Mutating an antibody Fv against Dyokappapapillomavirus protein E6

The target is protein E6 from Dyokappapapillomavirus: MEGYPKTIAQLAAHSNFADSHLLLPCIFCGDFLTAADVIHFDTAPLTLLWRFGFPYACCIRCCNYAGMLEAYRYFQGLIPAAWVEQITGLSLLQLDVRCVTCLRRCSLGDKLSVLWRSSDFFVVRNRLKTVCQICGDAWSAAHSS

The starting Fv, numbered sequentially along each chain: VH: QVQLKESGPGLVAPSQSLSITCTVSGFPLFLFKVNWVRQPPGKGLEWLGMIRSDGSTSYNSALKSRLSISKDNSKSQVFLKMNSLHTDDTARYYCAREHARRLDYWGQGTTLTVSS VL: DIQMTQSPASLSASVGETVTITCRASGNIYNQLAWYQQKQGKSPQLLVYYASYLEDGVPSRFSGSGSGTQYSLKINSLQPEDFGSYYCQHADDYSITFGGGTKLEIK

Predicted complex (target, then binder):
Amino acid sequence: MEGYPKTIAQLAAHSNFADSHLLLPCIFCGDFLTAADVIHFDTAPLTLLWRFGFPYACCIRCCNYAGMLEAYRYFQGLIPAAWVEQITGLSLLQLDVRCVTCLRRCSLGDKLSVLWRSSDFFVVRNRLKTVCQICGDAWSAAHSS
Amino acid sequence: QVQLKESGPGLVAPSQSLSITCTVSGFPLFLFKVNWVRQPPGKGLEWLGMIRSDGSTSYNSALKSRLSISKDNSKSQVFLKMNSLHTDDTARYYCAREHARRLDYWGQGTTLTVSS
Amino acid sequence: DIQMTQSPASLSASVGETVTITCRASGNIYNQLAWYQQKQGKSPQLLVYYASYLEDGVPSRFSGSGSGTQYSLKINSLQPEDFGSYYCQHADDYSITFGGGTKLEIK
Repeated sequence: MEGYPKTIAQLAAHSNFADSHLLLPCIFCGDFLTAADVIHFDTAPLTLLWRFGFPYACCIRCCNYAGMLEAYRYFQGLIPAAWVEQITGLSLLQLDVRCVTCLRRCSLGDKLSVLWRSSDFFVVRNRLKTVCQICGDAWSAAHSS
Repeated sequence: QVQLKESGPGLVAPSQSLSITCTVSGFPLFLFKVNWVRQPPGKGLEWLGMIRSDGSTSYNSALKSRLSISKDNSKSQVFLKMNSLHTDDTARYYCAREHARRLDYWGQGTTLTVSS
Repeated sequence: DIQMTQSPASLSASVGETVTITCRASGNIYNQLAWYQQKQGKSPQLLVYYASYLEDGVPSRFSGSGSGTQYSLKINSLQPEDFGSYYCQHADDYSITFGGGTKLEIK
């Protein structure tokens, strides 16, 4: 496990041969990742899962499912954004927060958005989560007019 | 604890239609492909068709005109319908989950006998 | 569609022997090949995927190999529980194709 590539980009660089037709499956549904899935996986970032030498990733659709299921099952409470620095002892910049739906690491802008809205961070499995601006915008677009 | 279980009529007359239900548990059906495979007595495996996560289907070209696969994600059920049965359709019918182009979980199968 | 030619159709062997079953594809399938074992009266069980990877729980005496159009399943040191039928399988996004099967019988 220690020597295996952790990102898809690392896997591609590690697998240096011309006749490779590596199709990278989602660990959950088994569908092969699209180009959009690959970009999302590495920019989130997420880490490849290796099972007996075979690599698996996660497609966007299954990230959404897994993230929402995790939040549903392991929700622990809310921390007001106004108090989060005092409670954790870390600045907003330092806080590691992931999106509950797409699992992407939230930017400072995503975290500031929670503060500006006077909203709360979710606590799920002892970790902070929120809905990133990208997922929030996508939800708003899907449910408007 | 992924499970698939087929249920069907057992005995059907020629020219009639077959309906078999595959009930699944332990995985969210709306994310997975499910395949139907049959096996005549003493013979090999024959792929019939698949239904994808989005509900689209593909069929064995030799049987396509007689086959229909559908599903109900809310009931975790996949359905196989076959019309115009012949005695050659006598077989054990399986449903199986597909993961990365392999069938990792199979139902126990249900036997269909087509006899006058 | 890709066609799979599996050989031999039947094979007799004794416990402790090593056997090899082969599968030839009508075109390059890029290691997208699986092997299944089916014991009498049971459903098929996945043994090998992507030509050479063992499914979890499968004994290491099974091994898959091959590339391009030629693939093999090798069973070292046969055990009594290994007798039954074996199938190769290819799939793409639109279809699944099985080989004709190999019946492995005790001598």

All structures and effects on binding are a computational model's best guesses, not measurements.

1. Q: Light-chain Y53, in CDR-L2, rests against target G53 and F54. Assume Y53I is introduced. Is binding predicted to drop?

A: Yes, it is predicted to drop, so the starting design remains the running best. The mutant cannot be placed reliably on the target, but branched isoleucine may be a poor substitute for a flat ring beside F54.

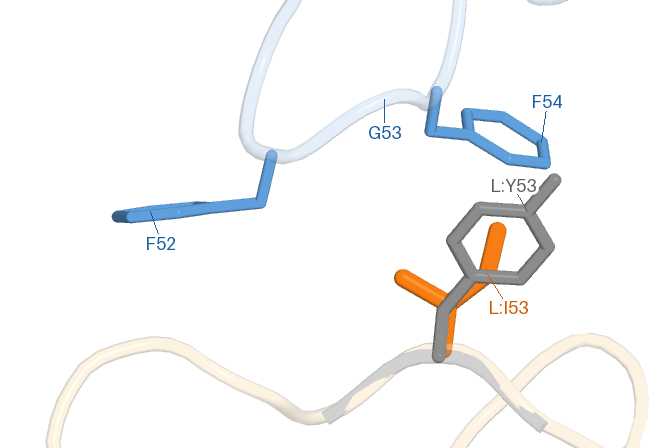
Light-chain Y53I overlaid on the earlier pose, with the old side chain gray, the new one orange and target F52, G53 and F54 blue. Throughout, dashed lines are the polar contacts of just the one model drawn; only those that persist from model to model count as bonds in the text.

2. Q: In CDR-H3, heavy-chain H99 hydrogen-bonds to the backbone of target I27 and G30 and also contacts C29 and Y56, while heavy-chain R101 lies against target F32. Does H99Y/R101Y affect binding?

A: It seems to: predicted binding weakens, and neither mutation is kept. No dependable pose emerges. Tyrosine may be too long to reproduce histidine's hydrogen bonds, though either mutation could be responsible.

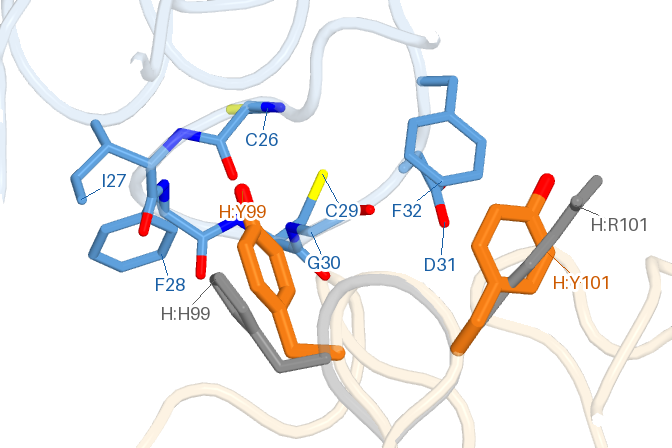
Heavy-chain H99Y/R101Y overlaid on the earlier pose, beside target C26 through F32.

3. Q: Heavy-chain E98, in CDR-H3, only grazes target C29. What consequence does E98Q have for binding?

A: Modelled binding becomes weaker, so E98 stays. Glutamine removes the charge while keeping roughly the same shape, but the mutant's placement is too uncertain to show why it fares worse.

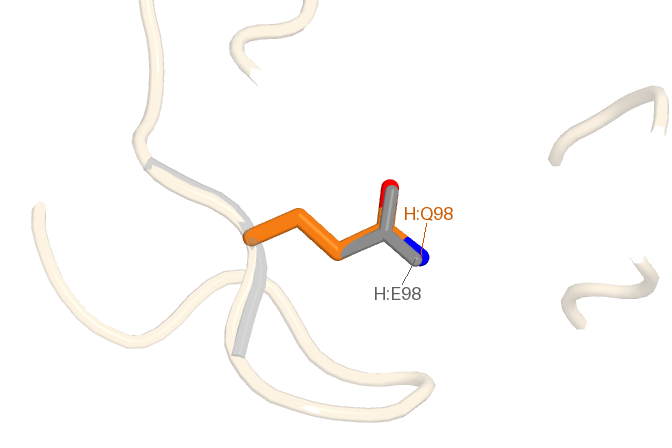
Heavy-chain E98Q overlaid on the earlier pose, with no target residue close enough to draw.

4. Q: Light-chain D56, in CDR-L2, contacts target F52. Is binding better after D56E, or not?

A: Better, the model predicts, and this mutant becomes the running best. Glutamate keeps the negative charge and reaches one carbon farther. It holds no consistent contact with the target in this mutant, so the contacts do not explain the gain.

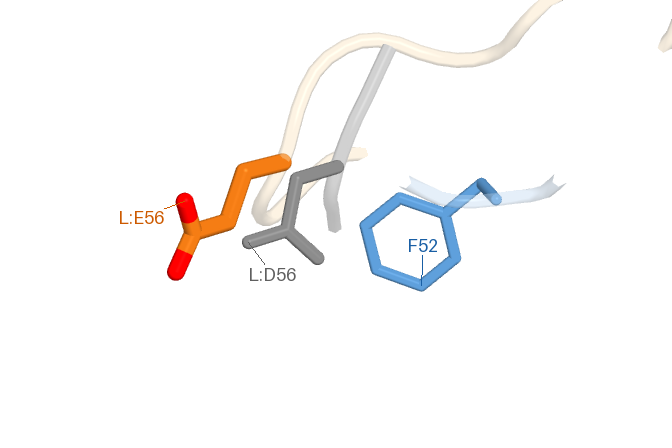
Light-chain D56E beside target F52.

5. Q: Heavy-chain A100, in CDR-H3, sits against target P25 and shares a backbone-to-backbone hydrogen bond with target G30. Its neighbour R101 contacts target F32. In what direction, if any, would A100Y/R101Y move binding?

A: Sharply downward in the prediction, and the pair is discarded. The model finds no convincing bound arrangement. A large ring may not fit where alanine lets the two backbones meet, although its effect cannot be separated from that of R101Y.

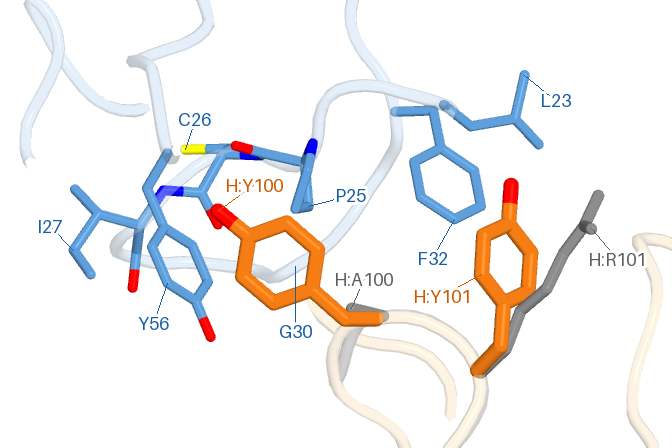
Heavy-chain A100Y/R101Y overlaid on the earlier pose, near target residues including P25, G30 and F32.

6. Q: Heavy-chain E98 lightly brushes target C29, and light-chain S95, in CDR-L3, has no regular target contact. Is heavy-chain E98I/light-chain S95T likely to strengthen binding?

A: Yes, stronger binding is predicted, and both mutations join the running best. I98 still only brushes C29 and T95 gains no lasting contact, but heavy-chain K33 now forms a salt bridge with target D31. Removing E98's charge might free that lysine, yet E98Q removes it too and fares worse. Isoleucine's nonpolar shape, or S95T, therefore probably matters.

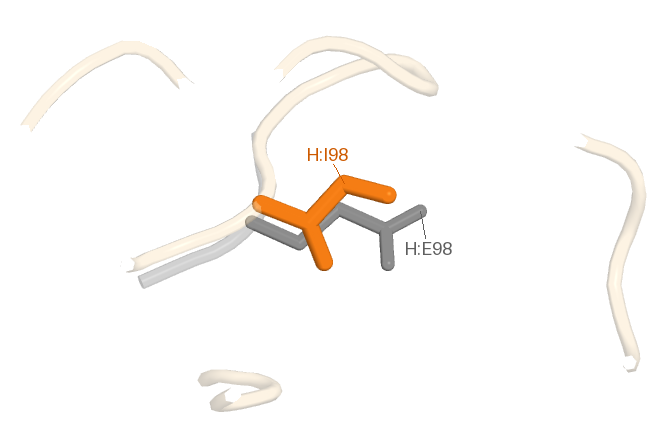
Heavy-chain E98I, with no target residue near enough to show.

7. Q: Light-chain Y53 still lies against target G53 and F54. Assume Y53P is introduced. Is binding predicted to drop?

A: Yes, a drop is predicted, and tyrosine stays. Proline loses G53 and only skims F54. Its small ring probably covers too little of this surface, and it may also constrain the CDR-L2 backbone.

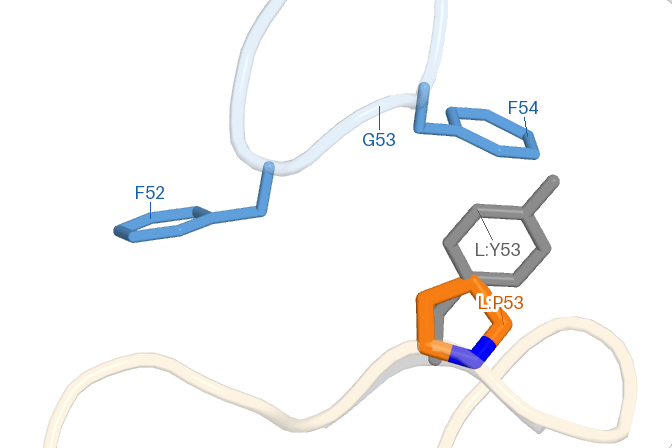
Light-chain Y53P beside target F52, G53 and F54.

8. Q: Heavy-chain R101 contacts target F32, and light-chain Y49, a framework residue, contacts target F54. Does heavy-chain R101Y/light-chain Y49N affect binding?

A: It seems to: computed binding weakens greatly, and the running best is unchanged. There is no trustworthy pose to inspect. Asparagine may give up aromatic packing on F54, and every mutant containing R101Y fares worse, but neither mutation is tested alone.

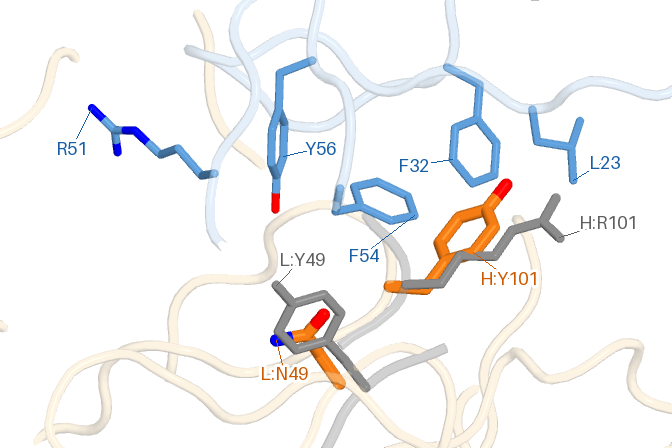
Heavy-chain R101Y/light-chain Y49N with target L23, F32, R51, F54 and Y56.

9. Q: Heavy-chain F30, in CDR-H1, leans on Y65 in a target helix, while light-chain Y53 covers target G53 and F54. What consequence does heavy-chain F30V/light-chain Y53H have for binding?

A: Binding is predicted to become weaker, so both are set aside. V30 makes a backbone hydrogen bond to target R61 but loses Y65, and H53 keeps F54 but loses G53. Both side chains are smaller, so reduced packing at either site could account for the result.

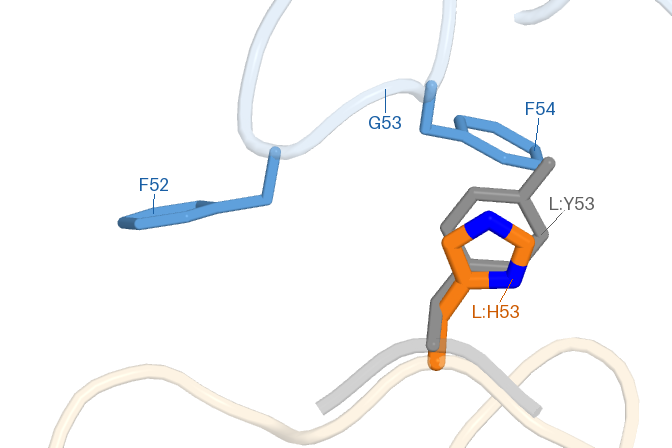
Light-chain Y53H beside target F52, G53 and F54.

10. Q: In the running best, light-chain Y50 of CDR-L2 touches target L22 and F54. Is binding better after Y50N, or not?

A: It is not. Predicted binding is worse, and Y50 is retained. Asparagine keeps the F54 contact but loses L22, suggesting that a short polar side chain cannot span these hydrophobic residues as tyrosine does.

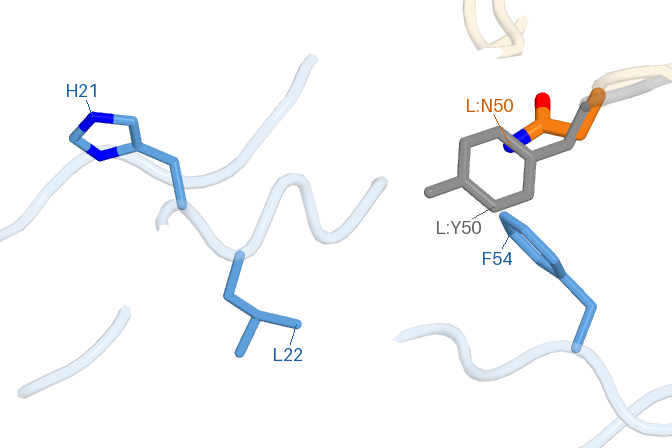
Light-chain Y50N with target H21, L22 and F54.

11. Q: Light-chain I96, in CDR-L3, makes no persistent contact with the target. In what direction, if any, would I96W move binding?

A: Upward, by the model's estimate, and I96W is carried into the running best. Tryptophan makes no persistent contact either, but light-chain Y50 gains a hydrogen bond to target D19. The benefit is probably indirect, with the larger side chain perhaps adjusting how the binding loops sit.

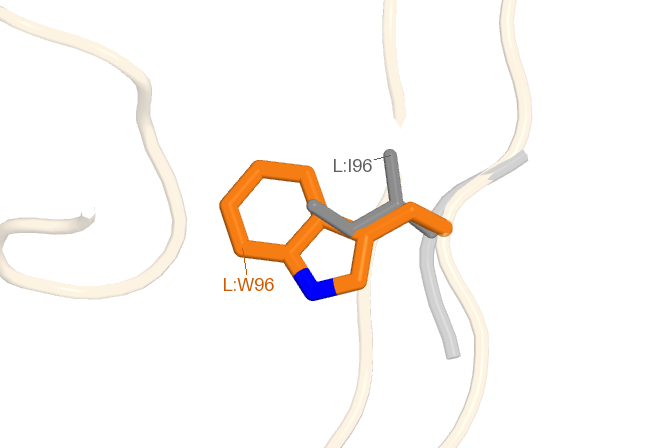
Light-chain I96W, with no target residue close enough to draw.

12. Q: Light-chain Y50 now hydrogen-bonds to target D19 as well as touching L22 and F54. Assume Y50L is introduced. Is binding predicted to drop?

A: Yes, it is predicted to fall, and the mutation is not kept. Leucine retains only F54. Nearby, light-chain Y49 loses target F54 and light-chain Y53 loses target G53. Taken with Y50N, this suggests that neither polarity nor hydrophobicity alone replaces tyrosine's long, hydroxyl-tipped ring.

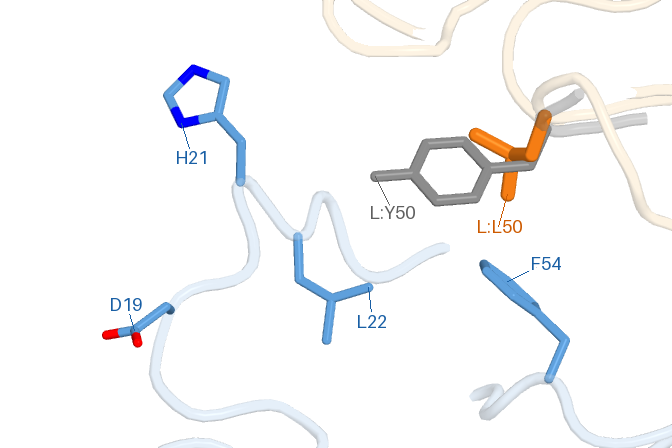
Light-chain Y50L with target D19, H21, L22 and F54.

13. Q: Heavy-chain R101 lies against F32 in a target loop. Does R101K affect binding?

A: It seems to: predicted binding weakens greatly, so arginine stays. Lysine still contacts F32, but the hydrogen bond from light-chain Y50 to target D19 disappears. Positive charge alone appears insufficient. Arginine's flat guanidinium group may suit the aromatic ring better and help position neighbouring loops.

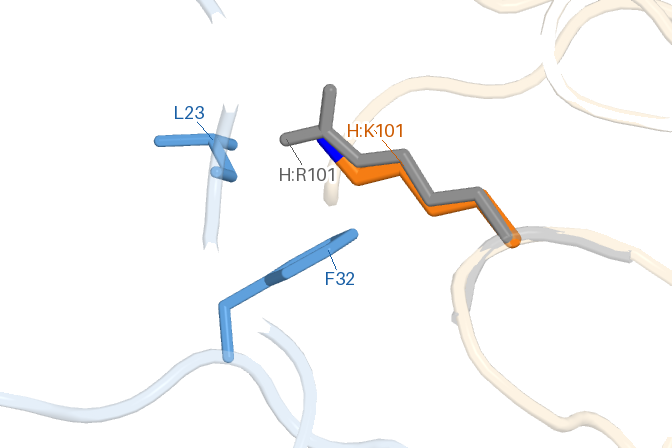
Heavy-chain R101K with target L23 and F32.

14. Q: Heavy-chain F32, in CDR-H1, nestles against target F28 and C29, and light-chain Y53 meets target G53 and F54. What consequence does heavy-chain F32L/light-chain Y53K have for binding?

A: Modelled binding becomes much weaker, and neither mutation is adopted. L32 only grazes target C29, and K53 only skims target F52, G53 and F54. Heavy-chain F27 picks up target F28 and C29, but heavy-chain F30 loses target Y65, and heavy-chain H99 loses its hydrogen bonds to the backbone of target I27 and F28. Removing the rings seems to unsettle the wider interface, though each mutation's share is unknown.

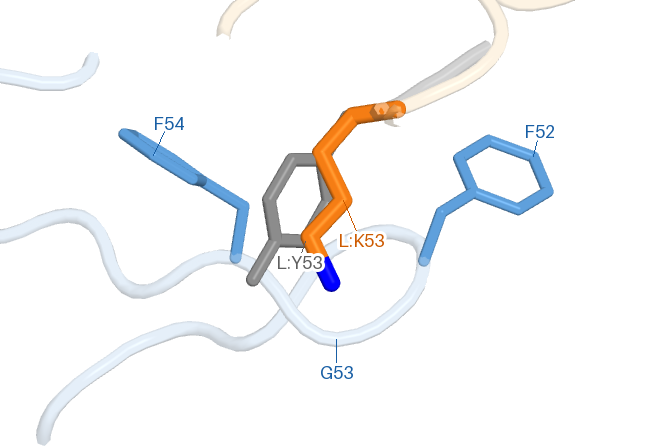
Light-chain Y53K beside target F52, G53 and F54.

15. Q: Light-chain Y30, in CDR-L1, rests on target H21. Is Y30E likely to strengthen binding?

A: No, it is predicted to be about neutral, and the running best keeps Y30. Glutamate makes only glancing contact with H21, which suggests that the ring's packing here contributes little.

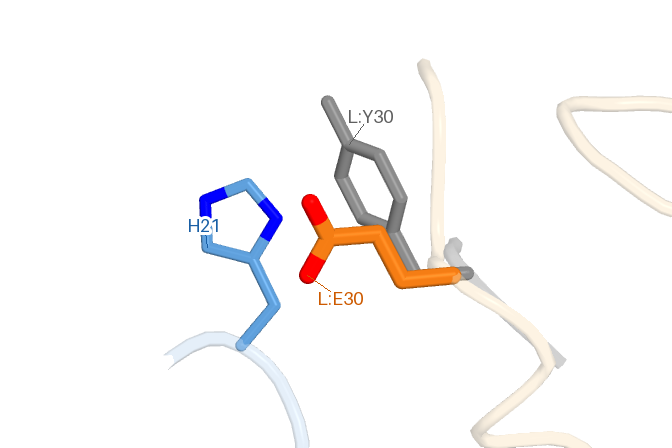
Light-chain Y30E beside target H21.

The overall best design carries heavy-chain E98I and light-chain D56E/S95T/I96W. It is predicted to bind far better than the start, with moderate confidence in the modelled interface.

Its sequence is: VH: QVQLKESGPGLVAPSQSLSITCTVSGFPLFLFKVNWVRQPPGKGLEWLGMIRSDGSTSYNSALKSRLSISKDNSKSQVFLKMNSLHTDDTARYYCARIHARRLDYWGQGTTLTVSS VL: DIQMTQSPASLSASVGETVTITCRASGNIYNQLAWYQQKQGKSPQLLVYYASYLEEGVPSRFSGSGSGTQYSLKINSLQPEDFGSYYCQHADDYTWTFGGGTKLEIK

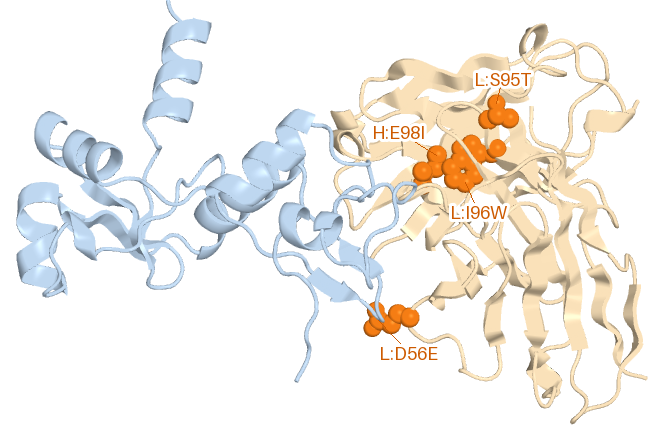
The whole final complex, with the target pale blue, the binder pale orange and the side chains that differ from the start as orange spheres.

The predictions favor a heavy chain that fits closely against the target loop from P25 to F32. That means H99 for hydrogen bonds to the target backbone, a small A100, an aromatic heavy-chain F32 and arginine at 101, where even lysine is costly. Of these, only position 101 is tested alone. Heavy-chain K33 pairs with target D31, while nonpolar heavy-chain P28, F30 and L31 cover the target helix around Y65.

On the light chain, they favor tyrosines at 49, 50 and 53 around target F54, with Y50 also reaching target D19 and L22. The evidence is clearest for 50 and 53, whereas light-chain position 30 tolerates glutamate.

The predicted gains come from positions with little direct contact: glutamate at light-chain 56, which touches target F52 in the final model, tryptophan at light-chain 96, and heavy-chain I98 together with light-chain T95. The predictions thus favor adjusting these supporting positions, while avoiding new tyrosines at heavy-chain 99 to 101 and the loss of the aromatic rings around target F54.